# Refining a nanobody against a VapC toxin

A loop aspartate stood out as the only acidic residue in a largely helical site on the target, a VapC family toxin from a type II toxin-antitoxin system of Tetrasphaera. Every structure here was modelled, and every verdict on binding came from a computed assessment of the interface, not from a measurement.

Target sequence: MIIETSALVSILLDEPESVRLTRAVSTANRRWLSVANYVEASVVLQRRFGTARLADVDRLCTALQISIRSVTPRMGDLAVQAHVRYGQGSGHPAGLNFGDCFAYALAMDSGQPLLFVGRDFARTDVPAAAW

Starting nanobody: QVQLQQSGGGLVQAGGSLRLSCAASGRTSSIFYTGWFRQAPGKEREFVGGIVVSDGIPTYADSVRGRFTISRDDAKATVYLQMNSLKPEDTAVYYCATLLVYRVDGIRIYELIWGQGTQVTVSS

Structure prediction before any mutation:
Amino acid sequence: MIIETSALVSILLDEPESVRLTRAVSTANRRWLSVANYVEASVVLQRRFGTARLADVDRLCTALQISIRSVTPRMGDLAVQAHVRYGQGSGHPAGLNFGDCFAYALAMDSGQPLLFVGRDFARTDVPAAAW
Amino acid sequence: QVQLQQSGGGLVQAGGSLRLSCAASGRTSSIFYTGWFRQAPGKEREFVGGIVVSDGIPTYADSVRGRFTISRDDAKATVYLQMNSLKPEDTAVYYCATLLVYRVDGIRIYELIWGQGTQVTVSS
């Protein structure tokens, strides 16, 4: 299972979906997070709370046994191709942002389903994790 | 405070069975999930299977699916791992881990608590 920023932030901020998402993450065989999405989620918390809650990202990853994965040159290539096909300004209704493309790349490269909240990834060919 | 006590490991011949127990004590109402993990010498700890308290639905790693079964006794706050058709490759230290979810001053806290580990040895 690939976790990305929308799912991770929903859990961190105690959004209505957080319990269902925590269950889905806890019962997965593997739990991977791109380092790009780790940075993106950390920036979301930093913008909202300053530095006070930055440690919460690391604590959550440890508690849910989420493995943070490097971005390789191959992942970078896949992320560029994702942006060409599905990115903001591509004309495609998915409208993936910069961080979304790395989550897409990790899911497609690993063959693992993506756990996300919202509509953008649902308009791509990425396999979706149930939640 | 939650504490975990494991039991039920040991030595068994290939094709045999063992049942592991993970008994929780203390404020067990914060338990969200109990998972089983194993670590063979020189290898990373790996997921075996787990169960969510709210729905009682277990999940399993592919390597153990159909051979291992997770069950729960809510009255005893205990989770069991029934291991059948054991193979030498199942030899490892088995850990239970419990994910606690609770609130402090309106903030959700996630905490992972580990059992002490139980050796399982499967002889050929």
């Amino acid at each position: 299972m690939i976790i990305e920023t929308s799912a991770l932030v929903s859990i961190l901020l105690d959004e209505p979906e957080s319990v269902r998402l925590t269950r889905a993450v806890s019962t997965a065989n593997r739990r991977w997070l791109s380092v790009a999405n780790y940075v993106e989620a950390s920036v979301v918390l930093q913008r909202r709370f300053g530095t006070a809650r930055l440690a919460d990202v690391d604590r959550l990853c440890t508690a849910l046994q989420i493995s943070i994965r490097s971005v390789t040159p191959r992942m970078g290539d896949l992320a560029v191709q994702a942006h060409v096909r599905y990115g903001q300004g591509s004309g495609h209704p998915a409208g993936l942002n910069f961080g979304d493309c790395f989550a897409y790349a990790l899911a497609m490269d690993s063959g693992q389903p993506l756990l996300f909240v919202g509509r953008d990834f649902a308009r791509t060919d990425v396999p979706a994790a149930a939640w | 405070q939650v504490q975990l006590q494991q039991s039920g490991g040991g030595l068994v011949q290939a094709g045999g069975s063992l049942r592991l127990s993970c008994a929780a004590s203390g404020r067990t109402s914060s338990i969200f999930y109990t998972g089983w993990f194993r670590q063979a010498p020189g290898k990373e700890r790996e997921f075996v299977g787990g169960i969510v308290v709210s729905d009682g639905i277990p999940t399993y790693a592919d390597s153990v699916r159909g051979r291992f079964t997770i069950s729960r006794d809510d009255a005893k706050a205990t989770v069991y791992l029934q291991m059948n058709s054991l193979k030498p490759e199942d030899t490892a230290v088995y850990y239970c881990a419990t994910l606690l979810v609770y609130r402090v001053d309106g903030i959700r806290i996630y905490e992972l608590i580990w059992g002490q580990g139980t050796q399982v040895t499967v002889s050929s």

Numbering ran sequentially along each chain, not by an antibody scheme. In the starting model, the nanobody's first two binding loops, CDR1 and CDR2, lay against target residues V19 to T27. Its third, CDR3, reached both the aspartate, D14, and a largely nonpolar target patch around L60, A63 and L64.

Each candidate was made by swapping residues in the reference, the best nanobody so far, and was then compared with it.

## 1. Positions 59 and 112

Swapping T to I at position 59 and L to V at position 112 was expected to hurt binding greatly. Nanobody T59 had rested on target T27, and L112 on target A63 and Q65. Isoleucine removed a hydroxyl and valine shortened the reach, but the candidate could not be placed reliably enough to show which mattered. The starting design remained the reference.

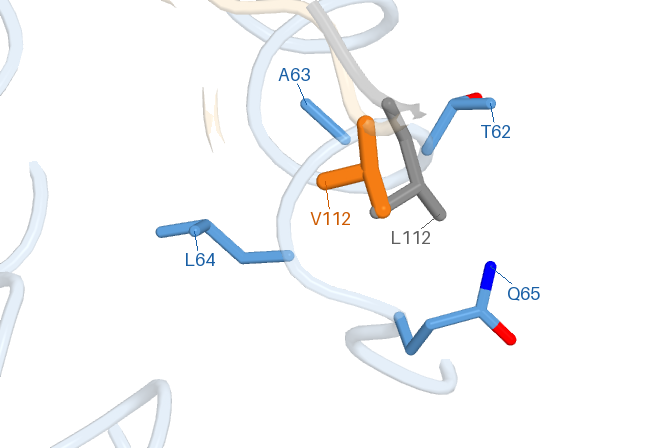
L to V at position 112 near target T62, A63, L64 and Q65, with the old side chain gray, the new one orange and target residues blue. Dashes in these pictures mark polar contacts in a single prediction; the text counts only contacts that most of the models share.

## 2. Positions 33 and 110

Together, Y to S at position 33 and Y to N at position 110 were expected to help greatly. Nanobody Y33 had lain against target S26 and T27 and hydrogen-bonded to the S26 backbone, whereas serine only grazed S26. In CDR3, Y110 had met target I11 and L60, and asparagine kept L60.

Elsewhere, nanobody R108 gained a hydrogen bond to target T22. Removing bulky rings may have let the loops settle better, though neither swap could be credited alone. Both were carried forward in the new reference.

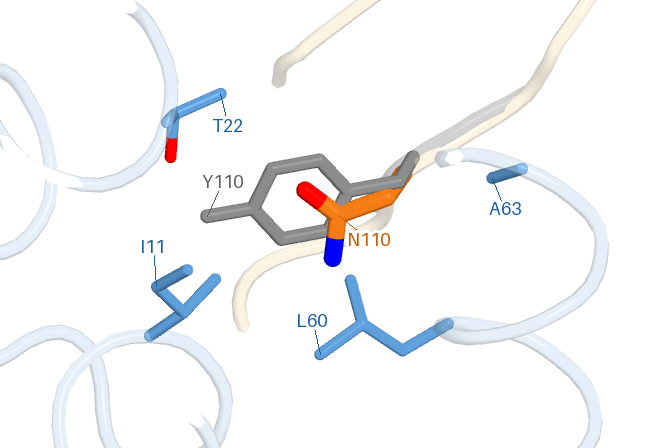
Y to N at position 110, with target I11, T22, L60 and A63.

## 3. Positions 33 and 108

This candidate combined S to L at position 33 with R to K at position 108, and was expected to hurt binding badly. Nanobody R108 had formed a salt bridge with target D14 and hydrogen bonds to S18 and T22. Lysine kept the charge but lacked arginine's broad hydrogen-bonding head, while leucine added bulk near target S26. Without a trustworthy model, either explanation remained possible, and the reference stood.

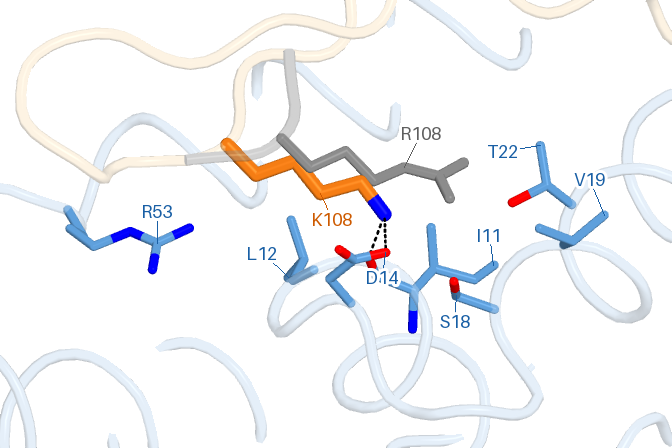
R to K at position 108, among target residues including D14, S18 and T22.

## 4. Positions 33 and 112

Changing S to N at position 33 and L to N at position 112 was expected to hurt severely, so neither swap was kept. No dependable binding arrangement emerged. Nanobody L112 had offered a nonpolar surface to target A63 and Q65, a role that a polar amide might fill poorly.

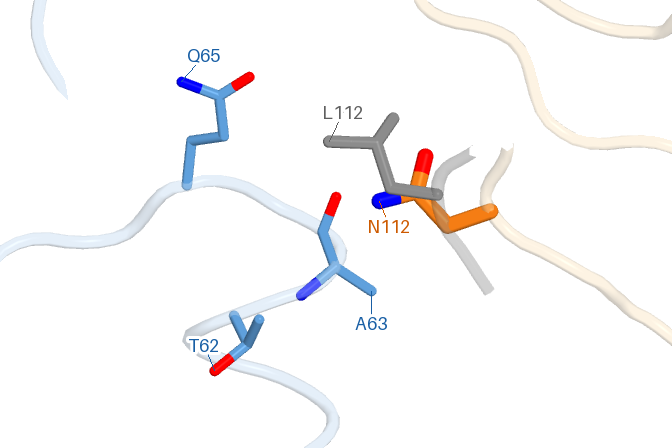
L to N at position 112, overlaid on the reference pose beside target T62, A63 and Q65.

## 5. Positions 110 and 111

The neighboring swaps N to S at position 110 and E to D at position 111 were expected to hurt greatly and were dropped. Nanobody N110 had sat against target L60, but serine only brushed R59, L60 and A63. Nanobody D111 gained a salt bridge to target R59, while R108 lost its hydrogen bond to target S18. The new charge pair apparently could not make up for changes elsewhere in CDR3.

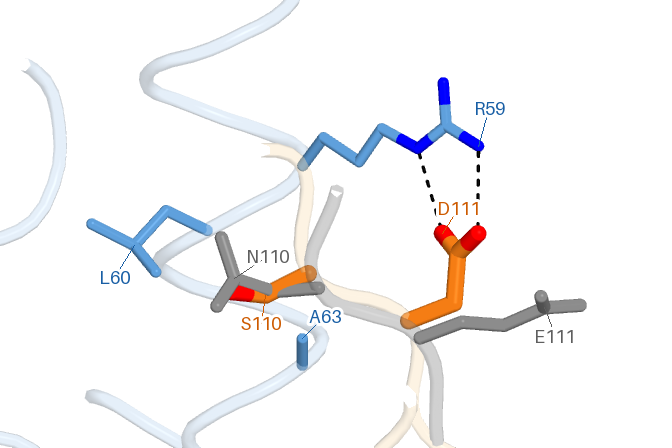
N to S at position 110 and E to D at position 111, with target R59, L60 and A63.

## 6. Positions 32 and 108

Pairing F to L at position 32 with R to M at position 108 was expected to hurt substantially, leaving the reference unchanged. The nanobody's F32 ring had covered target V19, T22 and R23. Leucine offered less surface, and uncharged methionine could not form a salt bridge with target D14. Both were plausible costs, although the candidate's placement was uncertain.

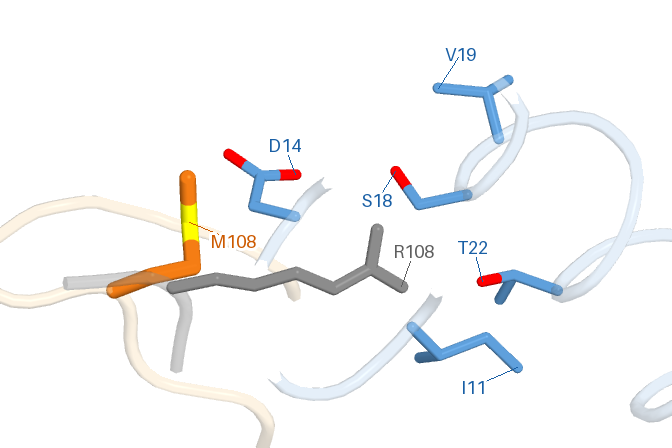
R to M at position 108, superimposed on the reference pose near target D14, S18 and T22.

## 7. Positions 32, 54 and 107

The swaps F to I at position 32, S to E at position 54 and I to V at position 107 were expected to hurt greatly. Nanobody I32 retained only target R23, E54 lost serine's hydrogen bond to that arginine, and V107 gave up a faint contact with target R53.

The nanobody also shifted. Its framework E44 gained a salt bridge to target R30, but its D55 lost the one to R23. Losing the ring may have loosened its hold on this helix. The candidate was discarded.

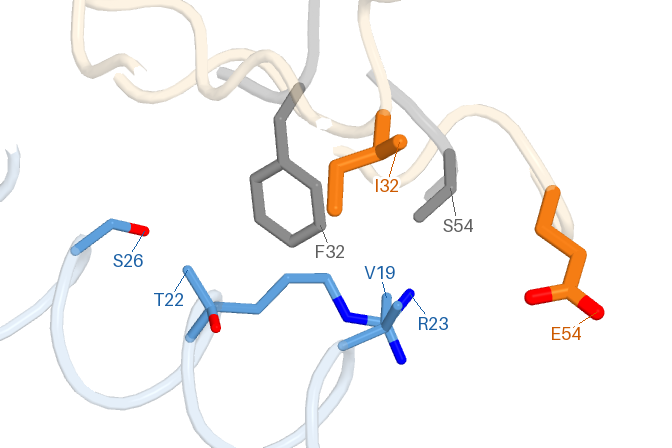
F to I at position 32 and S to E at position 54, facing target V19, T22, R23 and S26.

## 8. Positions 54, 59 and 99

Next came S to T at position 54, T to Y at position 59 and L to H at position 99, a set expected to hurt markedly. Nanobody T54 lost the hydrogen bond to target R23. Y59 lay against target S26 and T27 but lacked threonine's bond to the T27 backbone, while H99 still met target A63 and L64.

Nanobody F47 also came away from target T27 and N29, and F32 from V19. These losses seemingly outweighed the new packing, and the reference stayed.

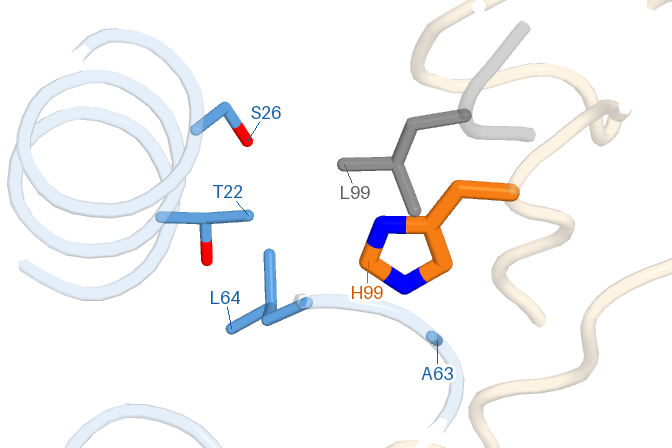
L to H at position 99, with target T22, S26, A63 and L64.

## 9. Positions 32 and 33

Within CDR1, F to I at position 32 and S to Y at position 33 were expected to hurt heavily and were rejected. They removed the ring covering target V19, T22 and R23 and restored the starting tyrosine next door. The modelled complex was too uncertain to separate their effects.

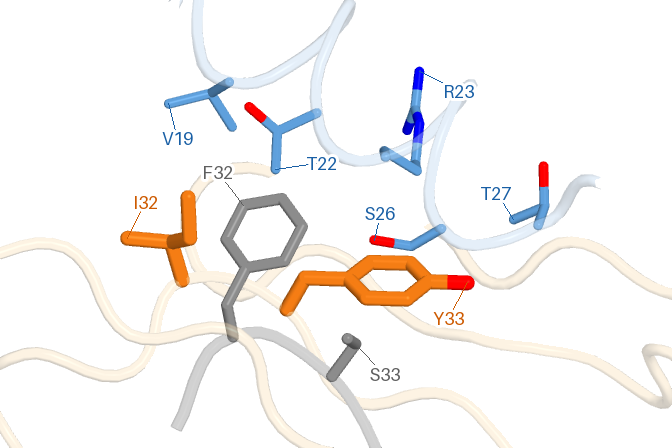
F to I at position 32 and S to Y at position 33, along target V19, T22, R23, S26 and T27.

## 10. Positions 33 and 99

Swapping S to Q at position 33 and L to V at position 99 was expected to hurt a great deal. Valine might have fallen short of target A63 and L64, which leucine had reached, and glutamine might have crowded target S26. No reliable structure supported either guess. The reference was retained.

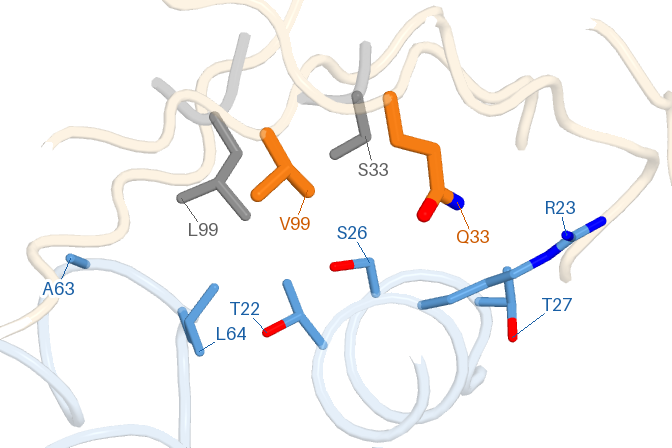
L to V at position 99 and S to Q at position 33, near target S26, T27, A63 and L64.

## 11. Positions 99 and 108

In CDR3, L to Q at position 99 and R to L at position 108 were expected to hurt severely, and neither went forward. The candidate found no convincing placement. Its chemistry suggested a double mismatch: a polar side chain for the target's nonpolar A63 and L64, and a nonpolar one for its charged D14.

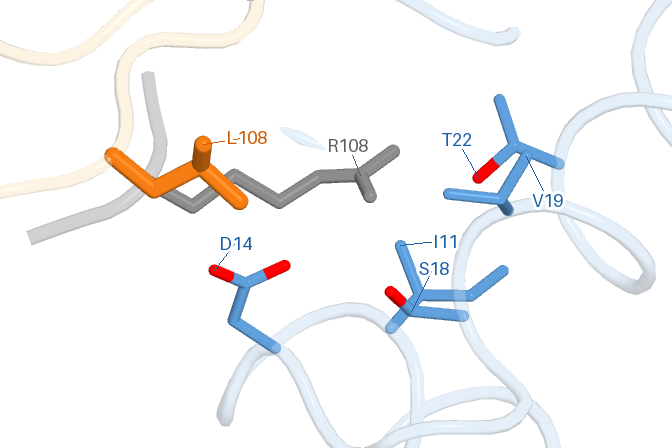
R to L at position 108, laid over the reference pose by target D14, S18 and T22.

## 12. Positions 33, 99 and 103

The combination of S to R at position 33, L to F at position 99 and R to F at position 103 was expected to hurt greatly. Phenylalanine could not replace the salt bridge from nanobody R103 to target D14, and the other swaps added bulk that may not have fitted. The binding geometry was unresolved, and the reference held.

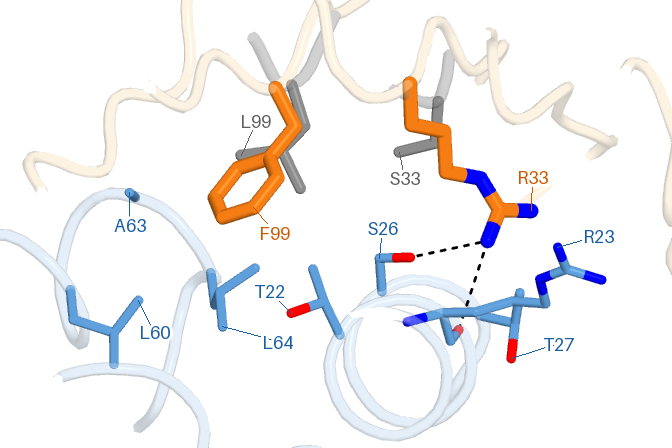
L to F at position 99 and S to R at position 33, with target residues including S26, A63 and L64.

## 13. Positions 32 and 52

Introducing hydroxyls through F to Y at position 32 and V to T at position 52 was expected to hurt badly. Nanobody Y32 kept target V19 and R23 but lost T22, and T52 hydrogen-bonded to target R23 where valine had packed against it.

As in candidate 7, the nanobody moved, separating its D55 from target R23 and its T59 from target T27. Even modest added polarity seemed to disturb this fit, and both swaps were set aside.

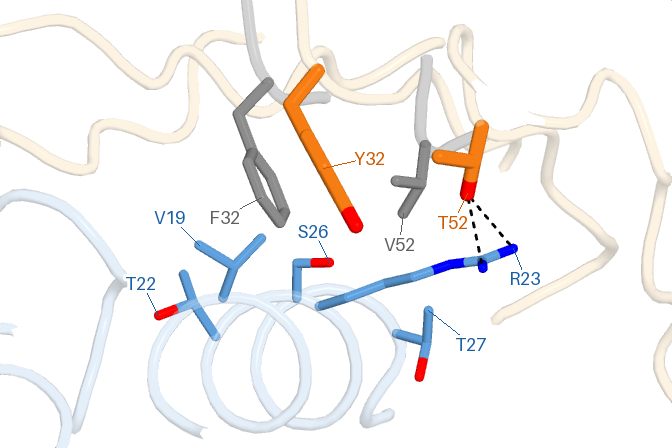
F to Y at position 32 and V to T at position 52, beside target V19, T22 and R23.

## 14. Positions 32 and 112

When F to I at position 32 accompanied L to R at position 112, the pair was expected to hurt substantially and was not kept. Besides losing the CDR1 ring, the nanobody carried a long, charged side chain where leucine had met target A63 and Q65. No credible complex was available to apportion the cost.

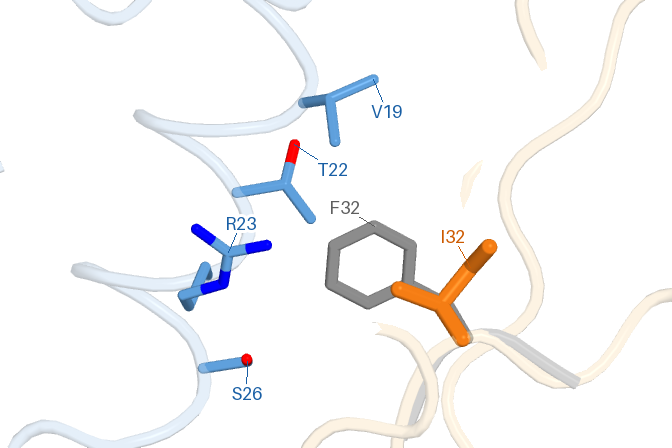
F to I at position 32, overlaid on the reference pose with target V19, T22, R23 and S26.

## 15. Positions 99 and 112

The swaps L to G at position 99 and L to M at position 112 were expected to hurt greatly, so the reference continued. Both nanobody leucines had leaned on target A63. Glycine removed a side chain and methionine was more flexible, which may have loosened this patch, though the new contacts could not be established.

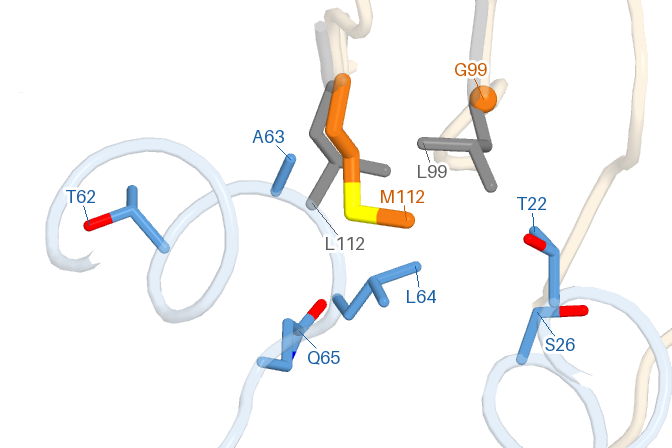
L to M at position 112 and L to G at position 99, placed on the reference pose near target A63, L64 and Q65.

## 16. Positions 32, 103 and 110

Taken together, F to P at position 32, R to K at position 103 and N to Y at position 110 were expected to hurt severely. Proline may have distorted CDR1, lysine altered a partner of target D14, and tyrosine restored bulk near target L60. The model settled on no clear arrangement, and the swaps were dropped.

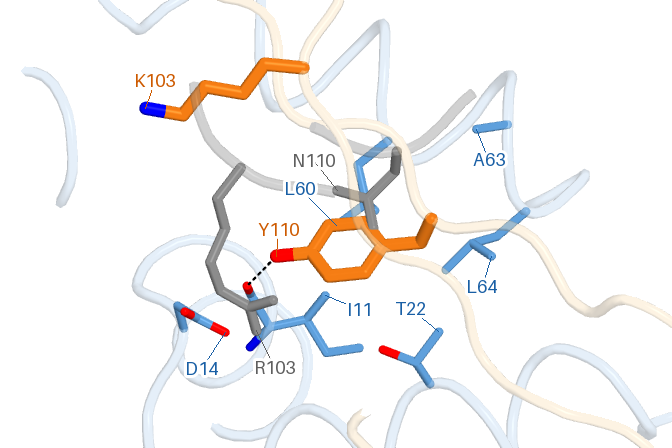
N to Y at position 110 and R to K at position 103, with target residues including I11, D14 and L60.

## 17. Positions 32, 103 and 111

Changing F to I at position 32, R to N at position 103 and E to R at position 111 was expected to hurt heavily. Along with the ring, the nanobody lost a positive partner for target D14, and its R111 might have repelled target R59. An uncertain placement left these as inferences, and the reference remained.

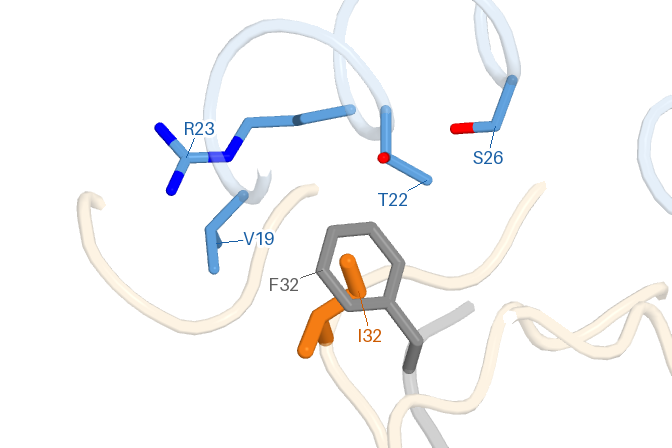
F to I at position 32, against target V19, T22, R23 and S26.

## 18. Positions 55, 100 and 105

The swaps D to E at position 55, L to R at position 100 and D to R at position 105 were expected to help. Nanobody E55 preserved the salt bridge to target R23 with a longer side chain. Positions 100 and 105 had no lasting contact with the target before or after, so the contacts did not explain the gain. All three swaps entered the reference.

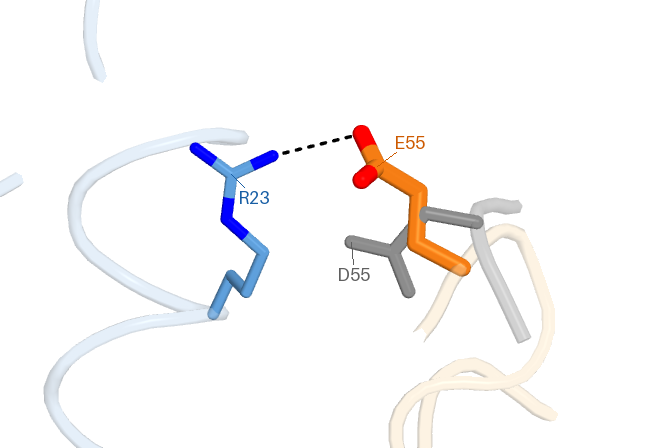
D to E at position 55, with target R23.

## What the target favored

Candidate 18 was the best design overall, predicted to bind far better than the start. It carried S33, E55, R100, R105 and N110.

Final nanobody: QVQLQQSGGGLVQAGGSLRLSCAASGRTSSIFSTGWFRQAPGKEREFVGGIVVSEGIPTYADSVRGRFTISRDDAKATVYLQMNSLKPEDTAVYYCATLRVYRVRGIRINELIWGQGTQVTVSS

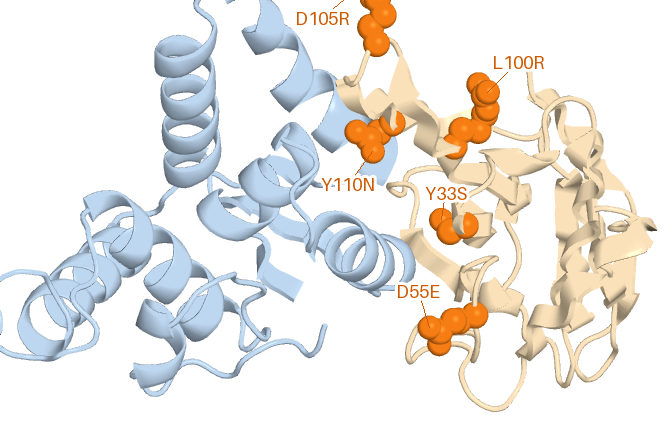
The whole final complex, with the target pale blue, the nanobody pale orange and side chains that differ from the start as orange spheres.

The predictions favored nanobody arginines at 103 and 108 for target D14, with R108 also hydrogen-bonding to S18 and T22. Around target R23, they favored phenylalanine at 32, valine at 52, serine at 54 and an acidic side chain at 55, with threonine at 59 bonding to the target's T27 backbone. Leucines at 99 and 112 suited the patch around target A63. The framework took part too, with F37 and W114 on target Q65 and F47 around target N29.

The predictions also preferred small polar residues at 33 and 110 to a pair of tyrosines. They disfavored every candidate that enlarged S33 or replaced F32, L99, R103, R108 or L112, even conservatively. Because swaps always came in groups, these preferences described combinations and did not establish any one residue's contribution.